Researcher: The target is an archaeal MoaD family protein: MGVHVMVKVKVKFFASLRDKYKVREVEVDCDGGLESLMHSLDSKVKGVRRDLFDDEKRTVKDNVLFLLNGVNVKTMKEPIRFKDGDIVSIFPPIAGG

The starting design is an 88-residue minibinder: MSLEELLNFNFLSREDIKRVLRAAFEAYKKDDPEEAEEVLEEFLGVSPEGFKFFMEYAGSDEEKVRKFIDSFAERIYNYREEIRKRLQ

Predicted complex (target, then binder):
Amino acid sequence: MGVHVMVKVKVKFFASLRDKYKVREVEVDCDGGLESLMHSLDSKVKGVRRDLFDDEKRTVKDNVLFLLNGVNVKTMKEPIRFKDGDIVSIFPPIAGG
Amino acid sequence: MSLEELLNFNFLSREDIKRVLRAAFEAYKKDDPEEAEEVLEEFLGVSPEGFKFFMEYAGSDEEKVRKFIDSFAERIYNYREEIRKRLQ
């Protein structure tokens, strides 16, 4: 509908993800949707979509902690819609602790 | 912690908190105190002093680390829930 507005999202990686991707954080532009974010993120950080996104469910993988401004997205009642300046923080799976 | 920071406390489950605490532990193990302090202060709203102290004295004992994380996560959860209830 009309003008396509891109939003800028800061994505922070923690724990083993920092070692794997060799970055602490990146900024990406997306259309506000999760798949758009993952596409943009994968273009800057190779392999991130394969590691963190479930293509069948079209959501973040169940075993990944994905926080949008400190909120676990799995507890959100509405689909994710990113806003300009949003901060995403991602923690990898943990095998039992 | 300022009142404004308390007003922004969002719900995190005990398991979420444990995963964040595990990240802090791994950050201290790899000598990255900046990451550890970031996850403790910014995400959990707690001072890093106790966790740092624990790491210095018992951080190499995996069973003690797990028990510490479980116990600390419970205390953090209760603290954050108490604050959230007051703000509602």

How does it sit on the target?

Modeller: All structures and binding outcomes here are computed predictions, not measurements. The binder mainly uses its second and third helices. On helix 2, Asp16 hydrogen-bonds to target Asn72, Arg19 reaches the target backbone, and Val20 and Ala23 rest against target Phe91. On helix 3, Val39 and Phe43 cover target Phe14 and Phe91, while Glu35, Glu38 and Glu42 form salt bridges across target Lys12 and Arg18.

Researcher: After the swap D16K, how well does this binder bind?

Modeller: Probably far less well than before. Binder Asp16 lies against target Leu65 and bonds to Asn72; with lysine, no reliable pose emerges. A longer, positive side chain that cannot accept a hydrogen bond may not suit this spot.

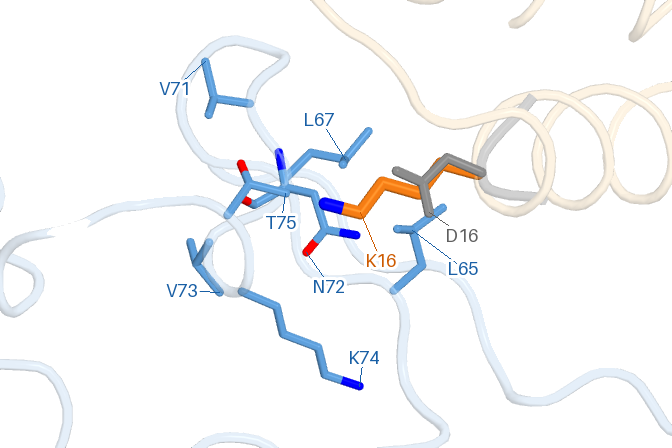
D16K laid onto the earlier pose, with the old side chain gray, the new one orange, and target residues, including Leu65 and Asn72, blue. Dashes in these pictures mark polar contacts in a single prediction; the discussion ignores those that don't recur across predictions.

Researcher: What is the expected outcome of A23M relative to the current lead?

Modeller: Likely much impaired. Binder Ala23 sets just a methyl group against target Phe91, and the methionine variant cannot be placed with confidence. There may be too little room for it.

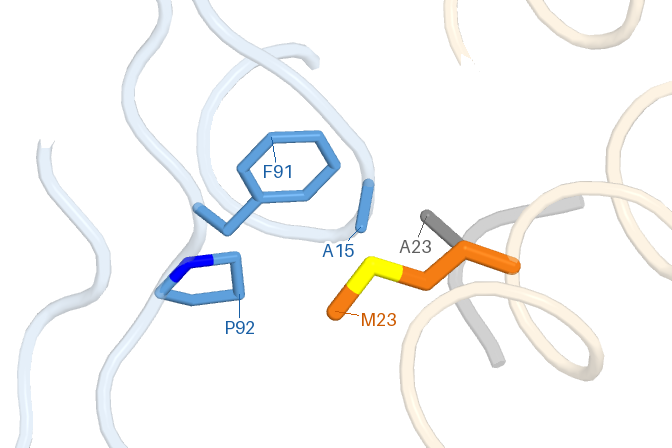
A23M beside target Ala15, Phe91 and Pro92.

Researcher: Should F43Y bind worse than the current lead?

Modeller: No, it is predicted to bind about the same. The ring still meets target Phe14, Leu67 and Ser89, gaining a hydrogen bond to Ser89 but leaving Phe91. Binder Arg19 loses its bond to target Pro92, and binder Glu42 its salt bridge, so gains and losses may cancel. The swap is not kept.

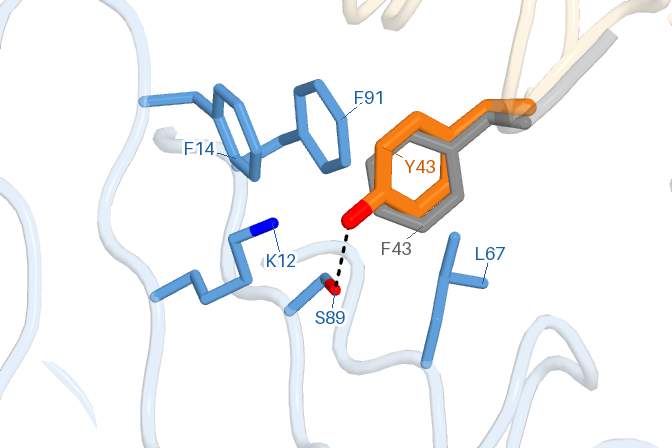
F43Y among target Phe14, Leu67, Ser89 and Phe91.

Researcher: Can I order L12G+D16S+E38D without worrying about losing binding?

Modeller: No, predicted binding drops sharply, with no dependable pose. In the lead, the binder's loop residue Leu12 only grazes the target, Asp16 bonds to target Asn72, and binder Glu38 pairs with target Lys12 and Arg18. Shorter side chains may miss these partners, but no single swap can be blamed.

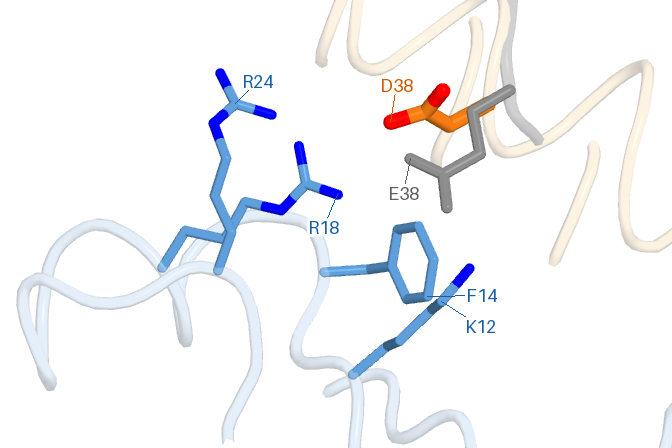
E38D near target Lys12, Phe14, Arg18 and Arg24.

Researcher: How well does the binder do with F43T?

Modeller: It is expected to bind about as well as before. Threonine gives up the ring's broad contact and only brushes target Leu67 and Phe91. Binder Leu12 now settles against target Leu67, perhaps compensating, while binder Glu38 comes near the like-charged target Glu25. The lead is unchanged.

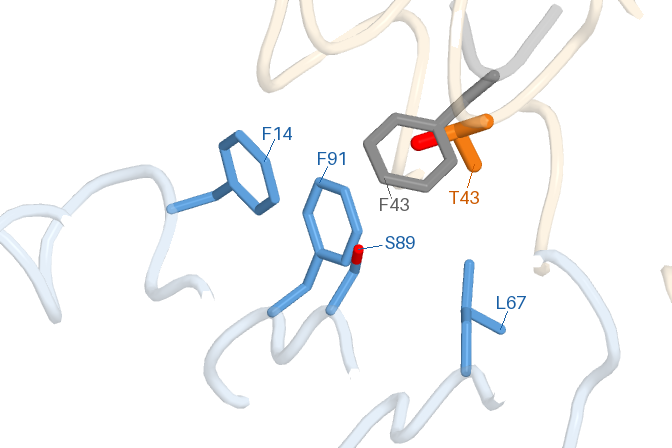
F43T with target Phe14, Leu67, Ser89 and Phe91.

Researcher: What should I expect from V39N?

Modeller: Likely a large loss of binding, with no convincing placement. Binder Val39 sits against target Phe14 and Phe91, and burying a polar amide against those rings is probably costly.

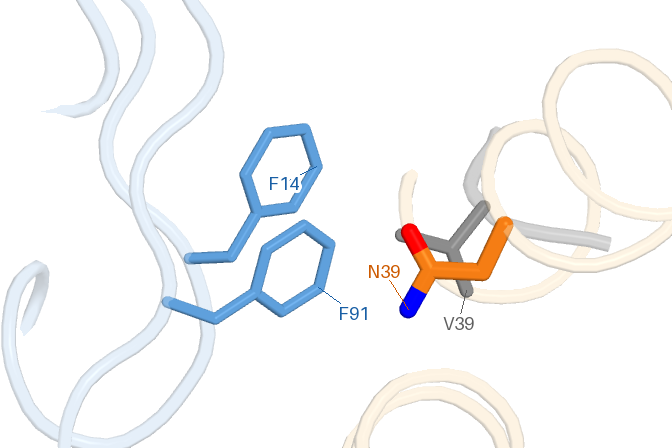
V39N beside target Phe14 and Phe91.

Researcher: Should V20I bind worse than the current lead?

Modeller: No, it is predicted to bind better. Isoleucine keeps valine's contact with target Phe91 and also reaches Leu65, so the extra carbon plausibly fills a hydrophobic gap. This becomes the current lead.

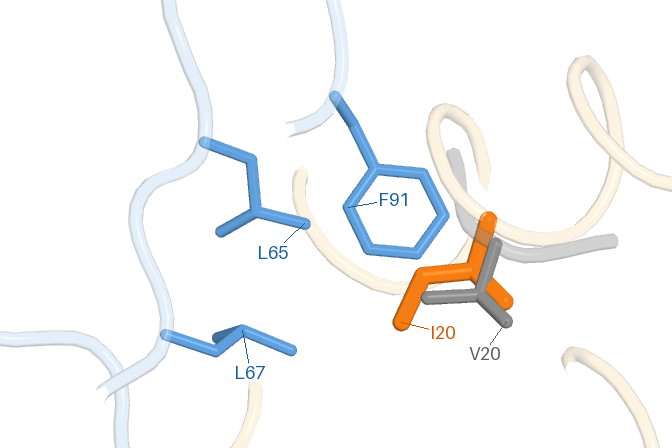
V20I with target Leu65, Leu67 and Phe91.

Researcher: Can I add F43L without losing binding?

Modeller: Yes, predicted binding holds steady. Leucine retains target Leu67, Ser89 and Phe91 but loses Phe14, and binder Glu38 again approaches target Glu25. A smaller hydrophobic group seems adequate in this design, though the lead keeps Phe43.

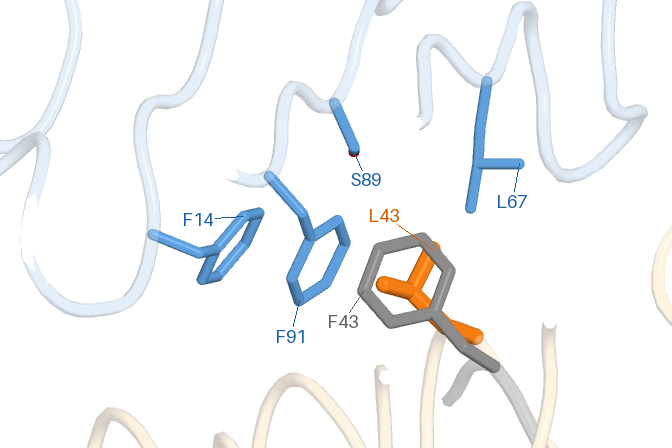
F43L among target Phe14, Leu67, Ser89 and Phe91.

Researcher: After R19Q, how well does it bind?

Modeller: Probably better than before. In the current lead, Arg19 hydrogen-bonds to the backbone of target Asn63 and lies along Leu65 and Ile94. Glutamine keeps all that and adds a bond to the target's Pro92 backbone, while binder Arg22 regains contact with target Ile94. The shorter, neutral amide may fit this stretch of backbone more neatly. R19Q is carried forward with V20I.

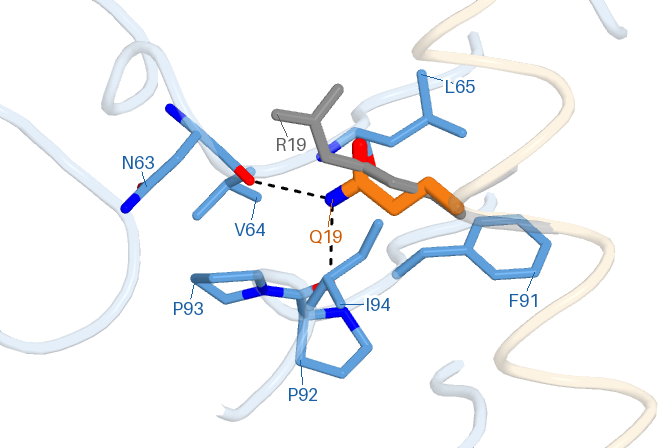
R19Q near target Asn63, Leu65, Pro92 and Ile94.

Researcher: What is the expected outcome of I20T?

Modeller: Likely impaired. Threonine touches target Phe91 but lets go of Leu65, supporting the idea that isoleucine's hydrophobic reach matters. Elsewhere, binder Phe11 leaves target Thr75, and binder Asp16 gains packing against target Asn72.

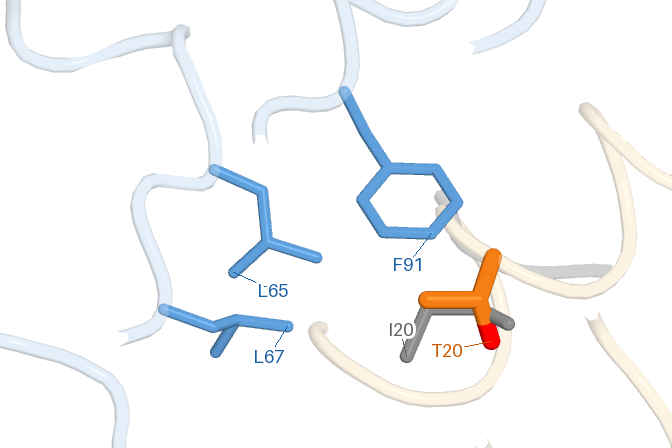
I20T with target Leu65, Leu67 and Phe91.

Researcher: Would D16Y bind worse than the current lead?

Modeller: Yes, far worse in the prediction, which finds no trustworthy pose. A bulky ring probably cannot reproduce aspartate's compact fit against target Leu65 and its bond to Asn72.

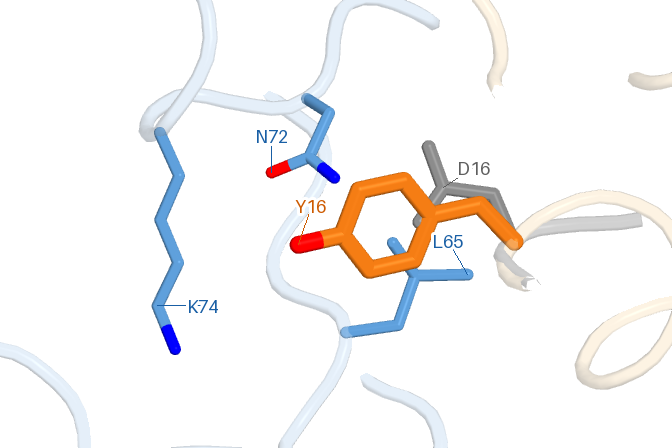
D16Y near target Leu65, Asn72 and Lys74.

Researcher: Can I order D16E without risking binding?

Modeller: No, binding likely drops. Glutamate preserves the charge, the contact with target Leu65 and the bond to Asn72, and adds packing there, but binder Phe11 loses target Thr75. The extra length may nudge the neighbouring binder loop.

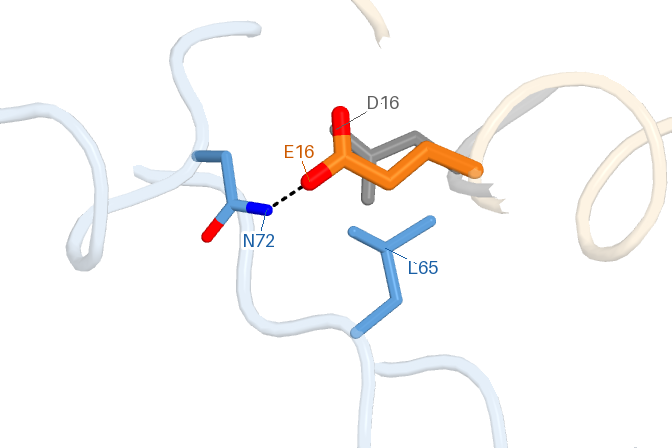
D16E beside target Leu65 and Asn72.

Researcher: How well does A23F+E35S+F43Y bind?

Modeller: Probably far less well, and its position on the target is uncertain. Binder Ala23 and Phe43 both meet target Phe91 in the lead, while binder Glu35 engages target Phe14, Ala15 and Arg18. F43Y alone is neutral in the starting design, which casts suspicion on the other swaps without separating them.

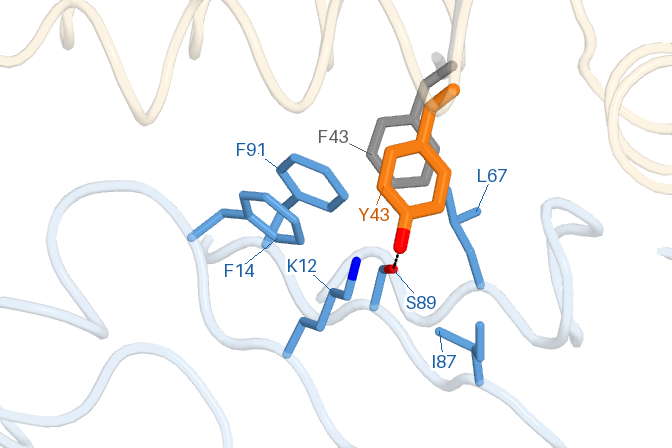
F43Y with target residues including Phe14, Leu67, Ser89 and Phe91.

Researcher: What is the expectation for N10K+D16N+E35A?

Modeller: Likely severely impaired. Binder Lys10, in a loop, still touches target Val71, and binder Asn16 keeps aspartate's contacts. Ala35, however, gives up the salt bridge to target Arg18, the bond to Ala15's backbone and the packing against Phe14. Binder Arg22 also loses target Ile94, while binder Ala23 gains target Ala15. E35A is a plausible cause, but the charge changes at binder positions 10 and 16 could matter too.

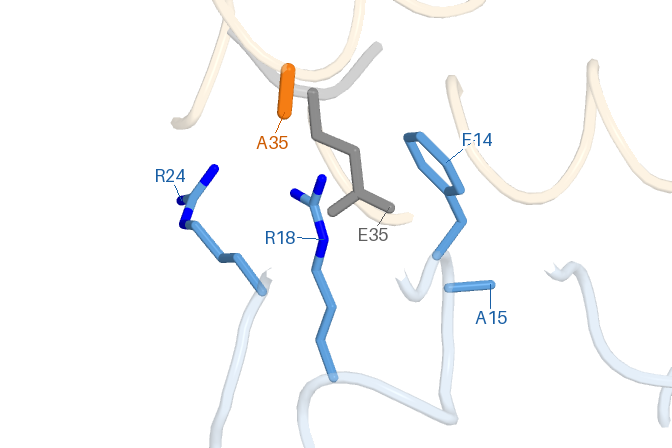
E35A near target Phe14, Ala15, Arg18 and Arg24.

Researcher: Should A23F alone bind worse than the current lead?

Modeller: Yes, it is predicted to be far worse. The ring extends beyond target Phe91 to Ala15 and Pro92, but binder Gln19 loses its bonds to the target backbone. The binder's loop contacts shift too: Phe11 replaces Asn10 against target Val71 and forms a backbone bond with target Asn72. As with methionine, bulk seems to disturb how helix 2 sits, despite the added contacts.

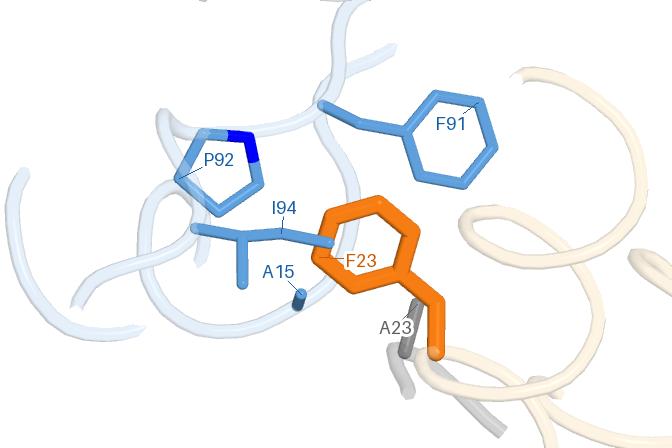
A23F among target Ala15, Phe91, Pro92 and Ile94.

Researcher: Can I order R22W+E41R+R75A without worrying about binding?

Modeller: Yes, binding is expected to improve. Binder Trp22, on helix 2, lies against target Ile94 as arginine does, and its broad ring may suit that hydrophobic partner better. Binder positions 41 and 75, on helices 3 and 5, make no lasting target contact before or after, and binder Phe11 loses target Thr75. The contacts do not reveal which swap helps. All three enter the current lead.

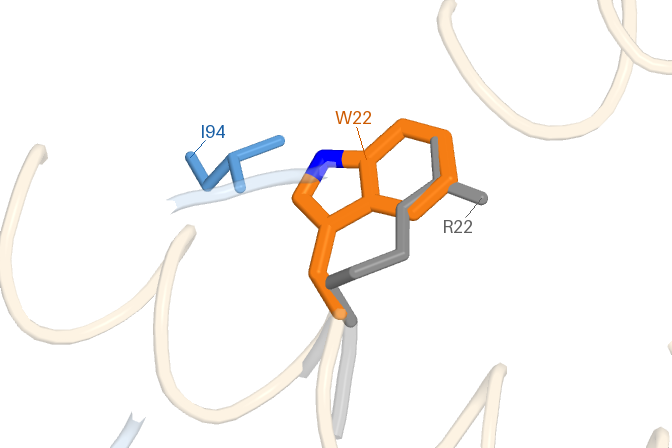
R22W beside target Ile94.

Researcher: After I20F, how well does it bind?

Modeller: Probably far less well than before. Phenylalanine keeps target Leu65 and Phe91 and adds Leu67, so the contacts alone do not explain the loss. The rigid ring may overfill a space that suits isoleucine.

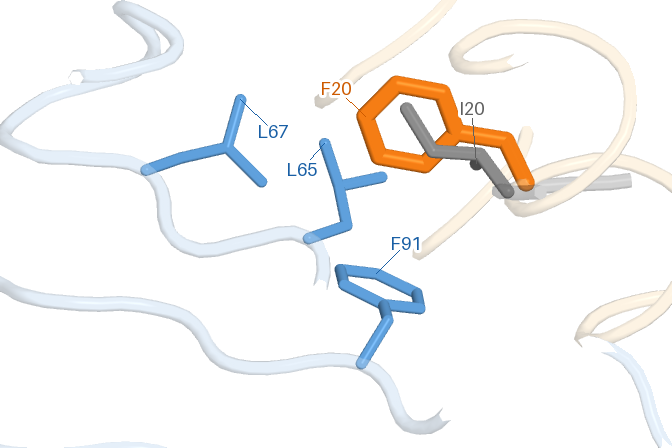
I20F with target Leu65, Leu67 and Phe91.

Researcher: What is the expected outcome of D16L+E35A+F43Q?

Modeller: Likely greatly impaired, with no credible bound arrangement. The swaps remove the groups that bond to target Asn72 and Arg18, and put an amide where a ring covers target Phe14, Leu67 and Phe91. Their separate effects cannot be told apart.

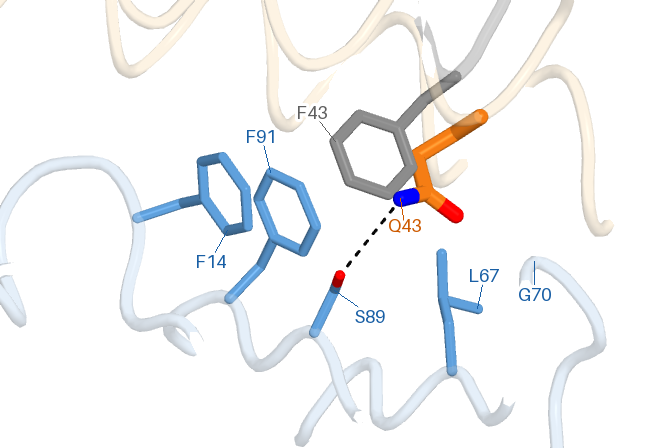
F43Q near target Phe14, Leu67, Ser89 and Phe91.

Researcher: Should F43L, made on the current lead, weaken binding?

Modeller: Yes, this time the prediction is worse. Leucine holds target Phe14 and Phe91 but loses Leu67 and Ser89. The same swap is neutral in the earlier lead, so its effect appears to depend on the rest of the binder. Phe43 stays.

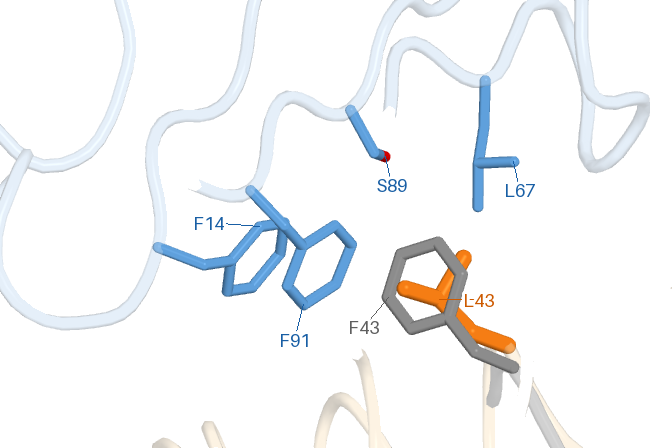
F43L beside target Phe14, Leu67, Ser89 and Phe91.

Researcher: Which design is best overall?

Modeller: The one carrying R19Q+V20I+R22W+E41R+R75A, with a confidently modelled interface and far better predicted binding than the start: MSLEELLNFNFLSREDIKQILWAAFEAYKKDDPEEAEEVLREFLGVSPEGFKFFMEYAGSDEEKVRKFIDSFAEAIYNYREEIRKRLQ

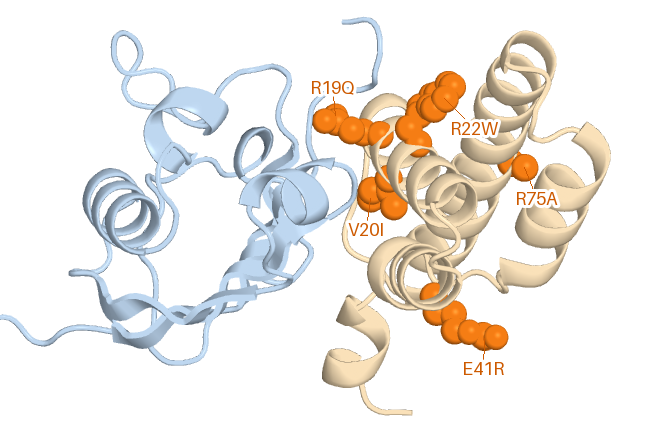
The whole final complex, with the target pale blue, the binder pale orange, and side chains that differ from the start as orange spheres.

Researcher: What does this target want from a binder?

Modeller: The predictions favor closely sized hydrophobic side chains over target Phe14, Leu65, Leu67 and Phe91. At binder position 20, isoleucine beats the smaller valine, polar threonine and bulky phenylalanine. Position 23 favors a small alanine, and 39 favors valine over a polar amide. Position 43 is more forgiving, though phenylalanine is the safest choice.

Around that patch, they favor polar groups of suitable reach: binder Asp16 for target Asn72, and binder Gln19 for the backbone of target Asn63 and Pro92. The best design also sets Trp22 against target Ile94, and keeps binder Glu35 and Glu38 facing the target's positive Arg18 and Lys12, although none of these three binder positions is tested alone.

The predictions argue against replacing binder Asp16, even with glutamate, against large side chains at 20 or 23, and against polar ones at 20 or 39. Added contacts need not mean better predicted binding, and a swap tolerated in one design needs checking again in the next.